The starting design was a 63-residue helical minibinder that lay with its first helix against the target, a cell wall-associated NlpC family hydrolase from Gammaproteobacteria. Every structure and binding outcome described here was computed, not measured.

Target sequence: MIGTRWKYTAGVLLLGGLLAGCASAPREPAPVVDARPSAPAAAERSASPAPDHRLQRQAVIEALYAQHDDWAGTPYRLGGASRRGIDCSAFVQTTFASHFDRRLPRSTEGQARVGRPVARTELEAGDLVFFRTGKTRHVGIYVESGQFLHASTSQGVMLSELDNPYWAGNWWTARRP

Starting design: PHDTEEEEDLIDFGLEELLEMIYETKATTAAQIGAVIARFRRKHPNLSDDVFEAIMELARRKL

Along that helix, binder D12 formed a salt bridge with target K135, and binder F13 rested on target Y76 and T153. Binder E16 hydrogen-bonded to target T136 and the K135 backbone, while binder E17, E20 and M21 met the target's S152 to S154 loop. Binder L19, E20 and Y23 gathered around target Y166, and binder E24 hydrogen-bonded to target S160 and W167. From the second helix, binder K43 reached the backbone of target S154.

The first candidate combined F13->W, E20->Q and K26->R. By the model's reckoning, it was a far weaker binder than the start, and it could not be placed reliably on the target. Binder E20 had hydrogen-bonded to target S152 and the T153 backbone, and neutral glutamine may accept such bonds less well. The bulkier ring at binder position 13 could also have contributed, whereas binder K26 had only grazed target N164.

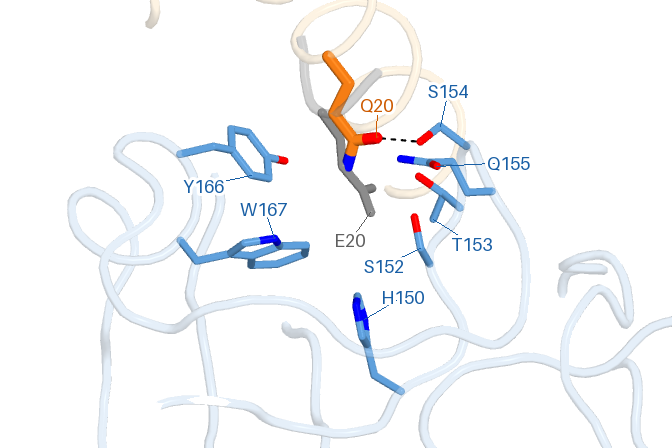
E20->Q is shown with the old side chain in gray, the new one in orange, and target residues including S152, T153 and W167 in blue. Each close-up shows one of several predicted models, with close polar atoms joined by dashes; only those that persist from model to model count as bonds in the text.

With E20->K and Y23->A, predicted binding was severely impaired relative to the start, and no dependable pose emerged. Lysine reversed the charge facing target S152, while alanine removed the ring that had covered target P165 and Y166. Either loss could have been responsible.

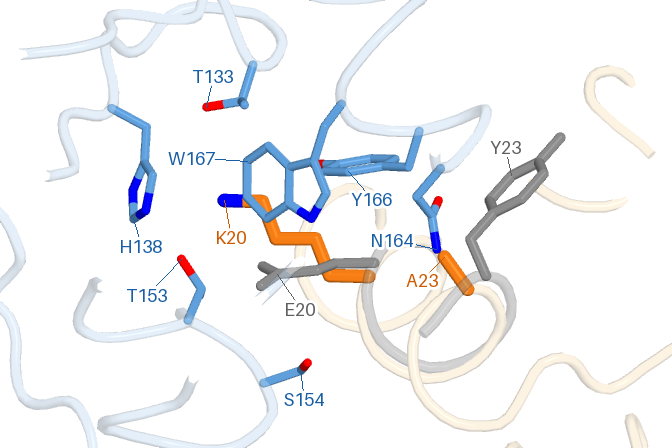
E20->K and Y23->A are overlaid on the earlier pose, near target T153, N164 and Y166.

For E16->F, predicted affinity was far higher than for the start. The glutamate's hydrogen bonds to target K135 and T136 gave way to a ring nestled among target T133, T136, H138, T153, Y166 and W167. Binder D12 also gained hydrogen bonds to the backbone of target K135 and T136. The ring probably filled this partly aromatic pocket better while avoiding the cost of burying a charge. This became the best design so far.

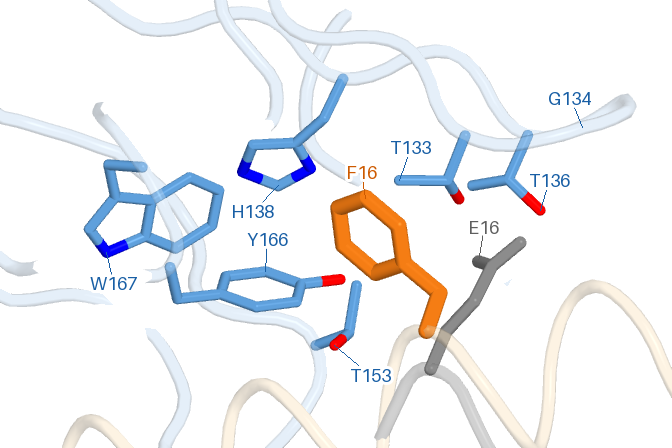
E16->F is shown among target T133, T136, H138, Y166 and W167.

The model rated L19->G a weaker binder than the best design so far. Leucine had leaned on target Y166, which glycine scarcely reached, and the binder shifted. Lost packing and glycine's poor helix propensity likely outweighed the new hydrogen bonds from binder E20 to target S154.

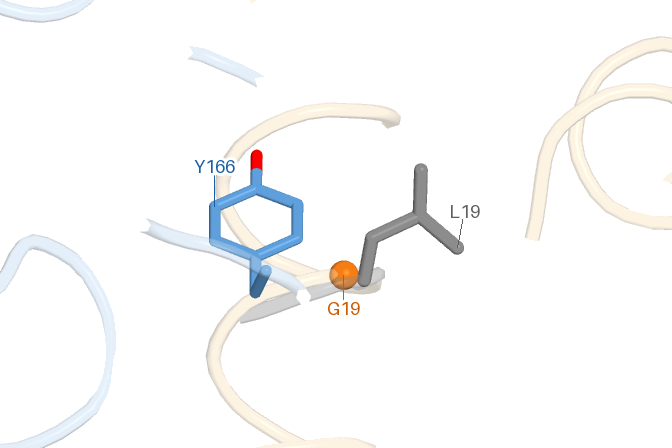
L19->G is shown beside target Y166, with the old binder overlaid on the new pose.

Pairing F16->V with E17->G impaired predicted binding. Valine still touched target T133 and T153 but not the pocket's aromatic residues, and glycine gave up most of the contact with target T153 and S154. The pose moved, and binder D12 lost its bonds to target T136. An underfilled pocket is a plausible cause, though neither replacement was tried alone.

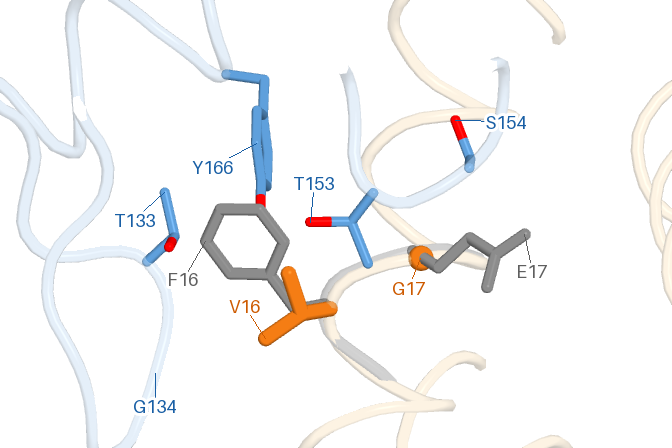
F16->V and E17->G are shown in the new pose near target T133, T153 and S154.

The candidate carrying E5->L, E20->F and E24->R had far lower expected affinity than the best design so far, and its placement was uncertain. Binder E5 had been marginal to the interface. Phenylalanine, however, could not reproduce the side-chain hydrogen bonds to target S152 and T153, and arginine offered donors where glutamate had probably accepted bonds from target S160 and W167.

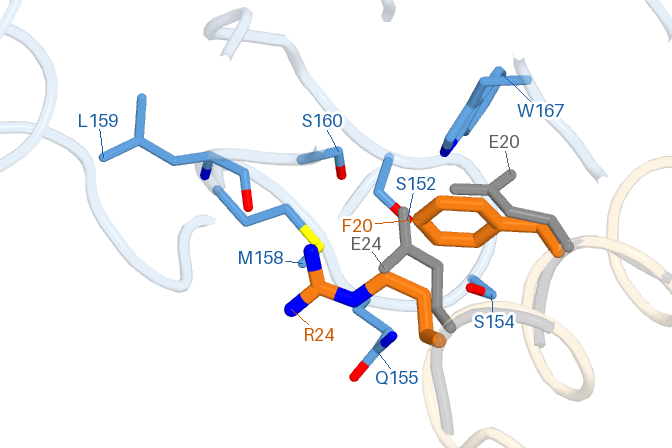
E20->F and E24->R are overlaid on the earlier pose, near target S152, M158, S160 and W167.

By the model's reckoning, E17->N, Y23->F and T25->E together made a far weaker binder. Asparagine hydrogen-bonded to target T153, where glutamate had lain against T153 and S154. Phenylalanine preserved the tyrosine's contacts with target N164, P165 and Y166, and binder position 25 lost only a glancing touch on target Q155. These modest changes do not explain so large a drop.

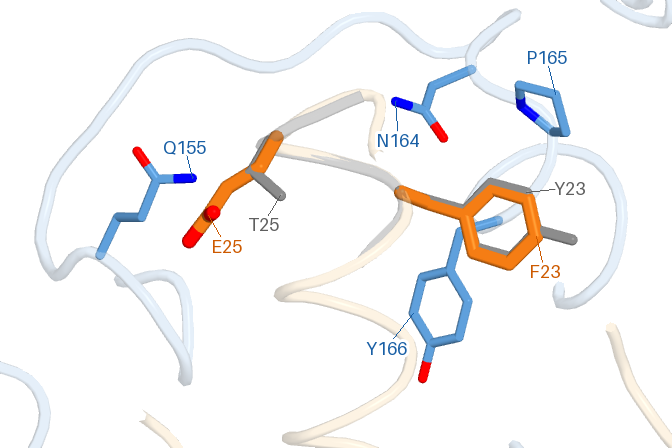
Y23->F and T25->E are shown in the new pose with target Q155, N164, P165 and Y166.

With E20->L alone, modelled binding was severely impaired, and no trustworthy pose remained. Glutamate had rested against target Y166 and W167 while hydrogen-bonding to target S152 and T153. Leucine offers similar bulk without the polar tip, which suggests that the carboxylate's bonds were central to positioning the binder.

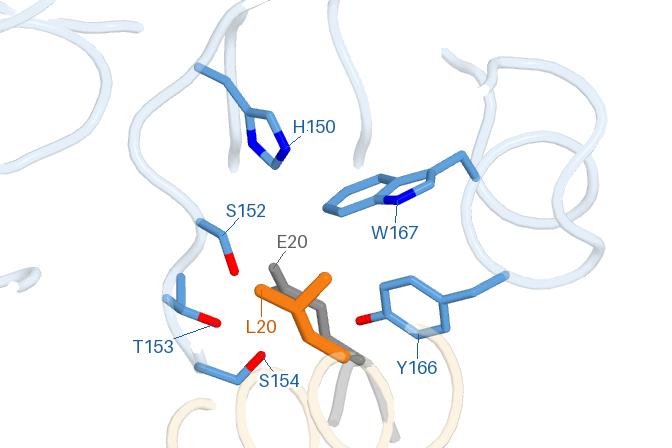
E20->L is overlaid on the earlier pose, among target S152, T153, Y166 and W167.

For E8->R, E20->L and K43->T, computed affinity was far below that of the best design so far, again without a settled pose. Binder E8 had formed a salt bridge with target K135, and binder K43 had bonded to the backbone of target S154. Since the leucine alone had caused a large drop, the effect of the other replacements could not be read.

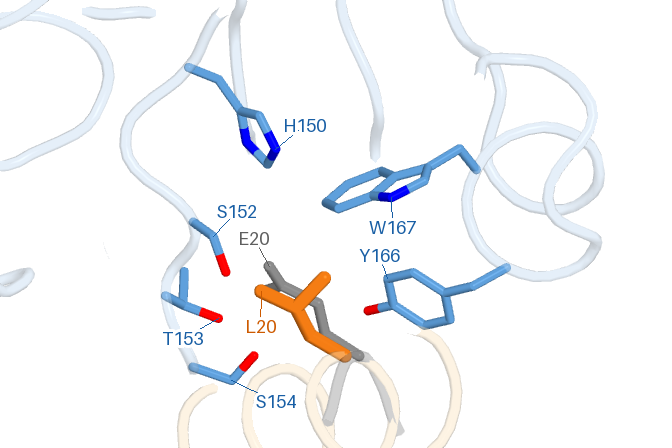
E20->L is overlaid on the earlier pose, near target H150, S152 and S154.

The model judged E6->D about as good a binder as the best design so far. Neither acid at this first-helix position made lasting contact with the target, so shortening the side chain probably mattered little. The candidate was not adopted.

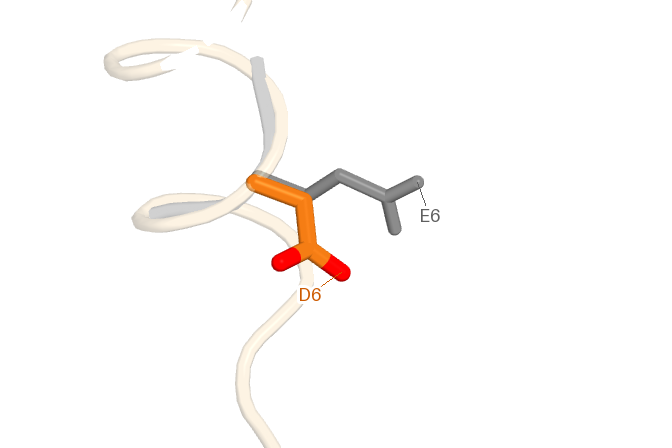
E6->D is shown in the new pose, with no target residue near enough to draw.

Binding-wise, the candidate with E5->M and L19->V was predicted to be impaired. In a shifted pose, binder position 5 traded a faint touch on target K135 for packing against target W6. Valine still met target Y166, but binder E20 no longer packed against target T153. A shorter, beta-branched residue may suit binder position 19 poorly, in keeping with the glycine result, although the methionine cannot be excluded.

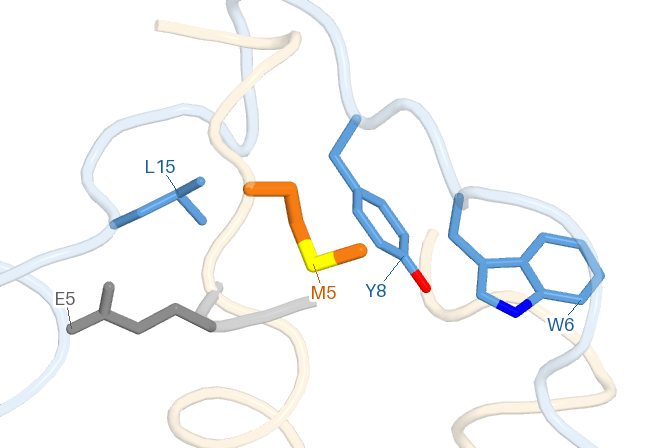
E5->M is shown in the new pose with target W6, Y8 and L15.

For L10->E, predicted affinity was similar to that of the best design so far. The pose moved, but neither residue at this first-helix position steadily engaged the target, which may be why the added charge was tolerated. The replacement was not kept.

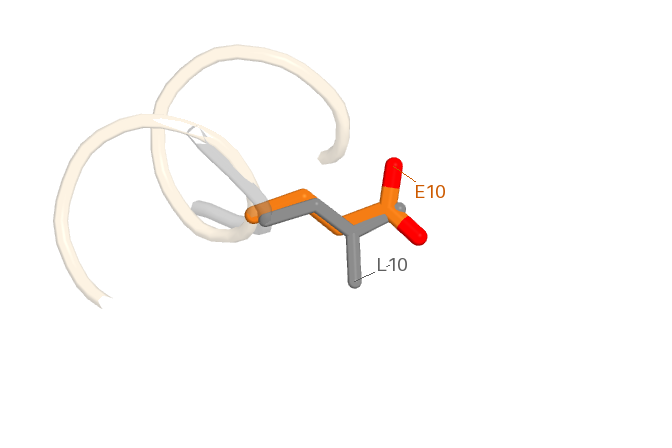
L10->E is shown with no target residue close enough to draw.

By the model's reckoning, E6->D with F16->H gave a stronger binder than the best design so far. Histidine had a smaller footprint than phenylalanine, lying against target T133 and G134, but added hydrogen bonds to target Y166 and the G134 backbone. As the pose adjusted, binder E20 gained a bond to target S154 and binder D12 lost its bonds to target T136. Because E6->D alone had been neutral, the gain probably came from histidine, a ring that can also make polar contacts. Both replacements were carried forward.

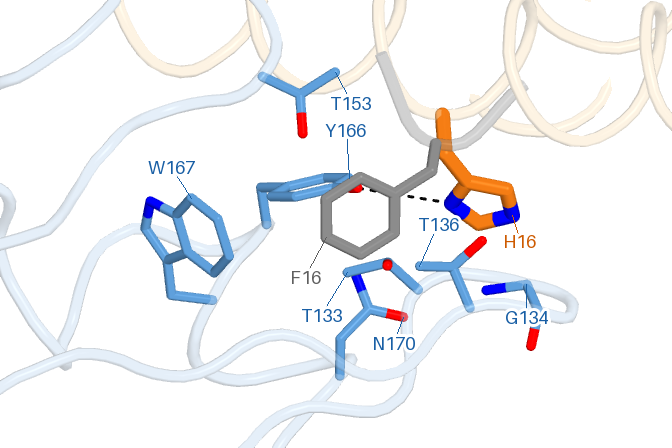
F16->H is shown among target T133, G134, T136 and Y166.

With D9->N, E17->D and E24->D, predicted binding was severely impaired, and the binder had no reliable placement. Asparagine removed a charge that had paired with target K135. The aspartates shortened side chains that had reached target T153 and S154 in one case, and S160 and W167 in the other. Each change was chemically conservative, but the losses of charge and reach may have added up.

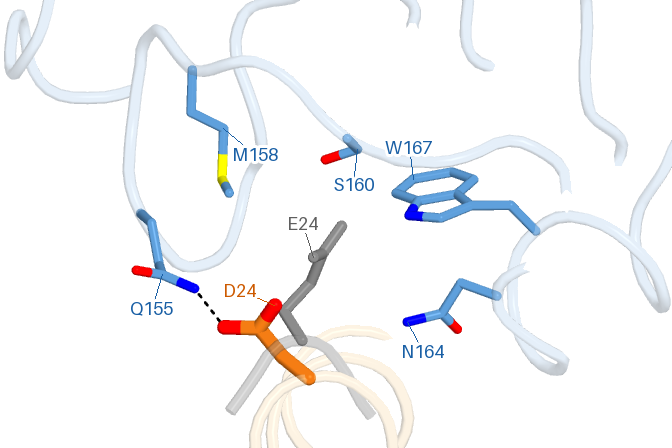
E24->D is shown near target M158, S160 and W167.

For H16->F, M21->G and M56->V, computed affinity was higher than for the best design so far. Phenylalanine refilled the pocket, and binder D12 regained its bonds to target T136. Where binder M21 had rested on target S154, glycine made a backbone hydrogen bond to it in a shifted pose, perhaps by allowing a closer approach. Binder position 56, in the third helix, made no steady target contact before or after. Histidine had earlier outranked phenylalanine, so the other replacements likely contributed, though neither was isolated. All three were carried forward.

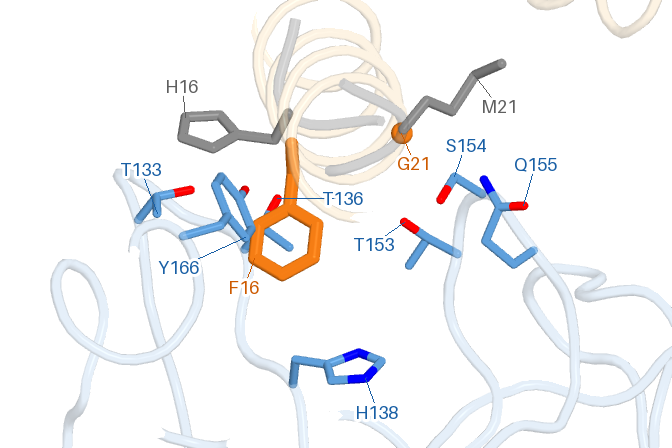
H16->F and M21->G are shown with target T133, H138, S154 and Y166.

The model rated E24->H a weaker binder than the best design so far. Histidine lay against target Q155 and M158 but lacked the glutamate's hydrogen bonds to target S160 and W167. The binder also shifted, and its G21 lost the bond to target S154. Packing apparently could not make up for those polar contacts.

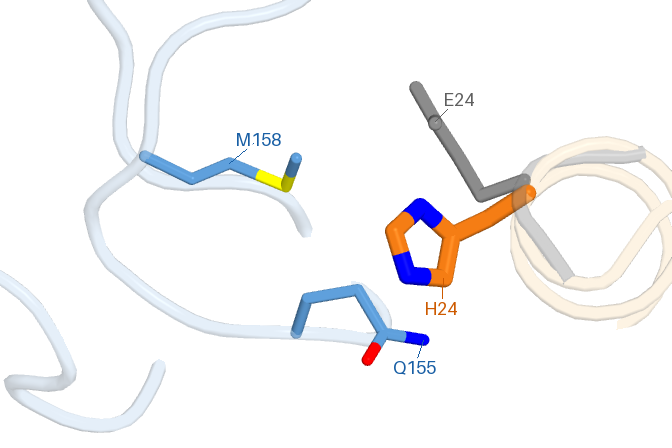
E24->H is shown in the new pose beside target Q155 and M158.

Binding-wise, the candidate with E20->P and G21->D was predicted to be severely impaired. Proline kept only the contact with target Y166, and aspartate touched target S154 without the glycine's backbone bond. Farther along, binder D12 lost contacts with target G134 and K135. The missing carboxylate at binder position 20 fits the earlier results, and proline may also have strained the helix, but the aspartate's share is unknown.

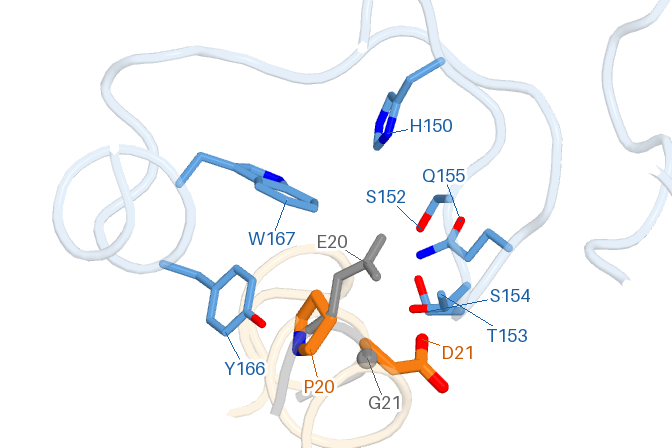
E20->P and G21->D are shown with target S152, T153, S154 and Y166.

For D12->W, G21->D and E24->F, expected affinity was far lower than for the best design so far. Tryptophan stayed against target G134 and K135 but hydrogen-bonded only through its backbone, and phenylalanine gave up the bonds to target S160 and W167. In the altered pose, binder Y23 lost its bond to target N164. New contacts, including binder D21 with target Q155 and binder F13 with target L78, apparently did not compensate.

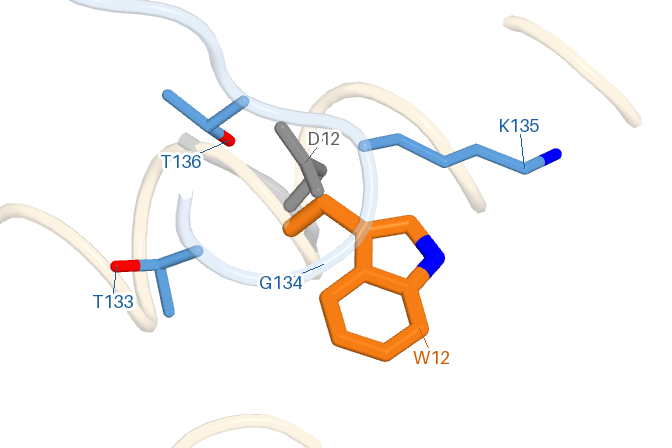
D12->W is shown in the new pose beside target T133, G134, K135 and T136.

The best design overall was the candidate made by H16->F, M21->G and M56->V. It differed from the start by E6->D, E16->F, M21->G and M56->V, and was predicted to bind far better, with a confidently modelled interface.

Final design: PHDTEDEEDLIDFGLFELLEGIYETKATTAAQIGAVIARFRRKHPNLSDDVFEAIVELARRKL

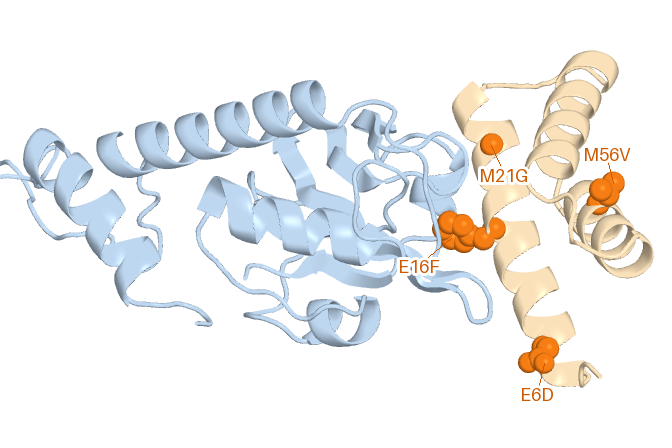
The whole final complex is shown with the target in pale blue, the binder in pale orange, and side chains that differ from the start as orange spheres.

The predictions favor a helix that presents a ring at binder position 16 and glutamates at 20 and 24. Phenylalanine or histidine suits the site by target T133 and Y166. Binder E20 appears the least negotiable, since it bonds to target S152 and T153 and every candidate lacking it fared far worse, while binder E24 supplies the bonds to target S160 and W167.

Around that core, the models favor acids at binder positions 8, 9 and 12 facing target K135, binder F13 and E17 against target T153, and binder L19 and Y23 over target Y166. Glycine at binder position 21 may help beside target S154, and binder positions 6 and 10 tolerated the acids tried. The predictions argue against removing or reversing the interface's negative charges, shortening its glutamates, or putting small side chains at binder positions 16 and 19.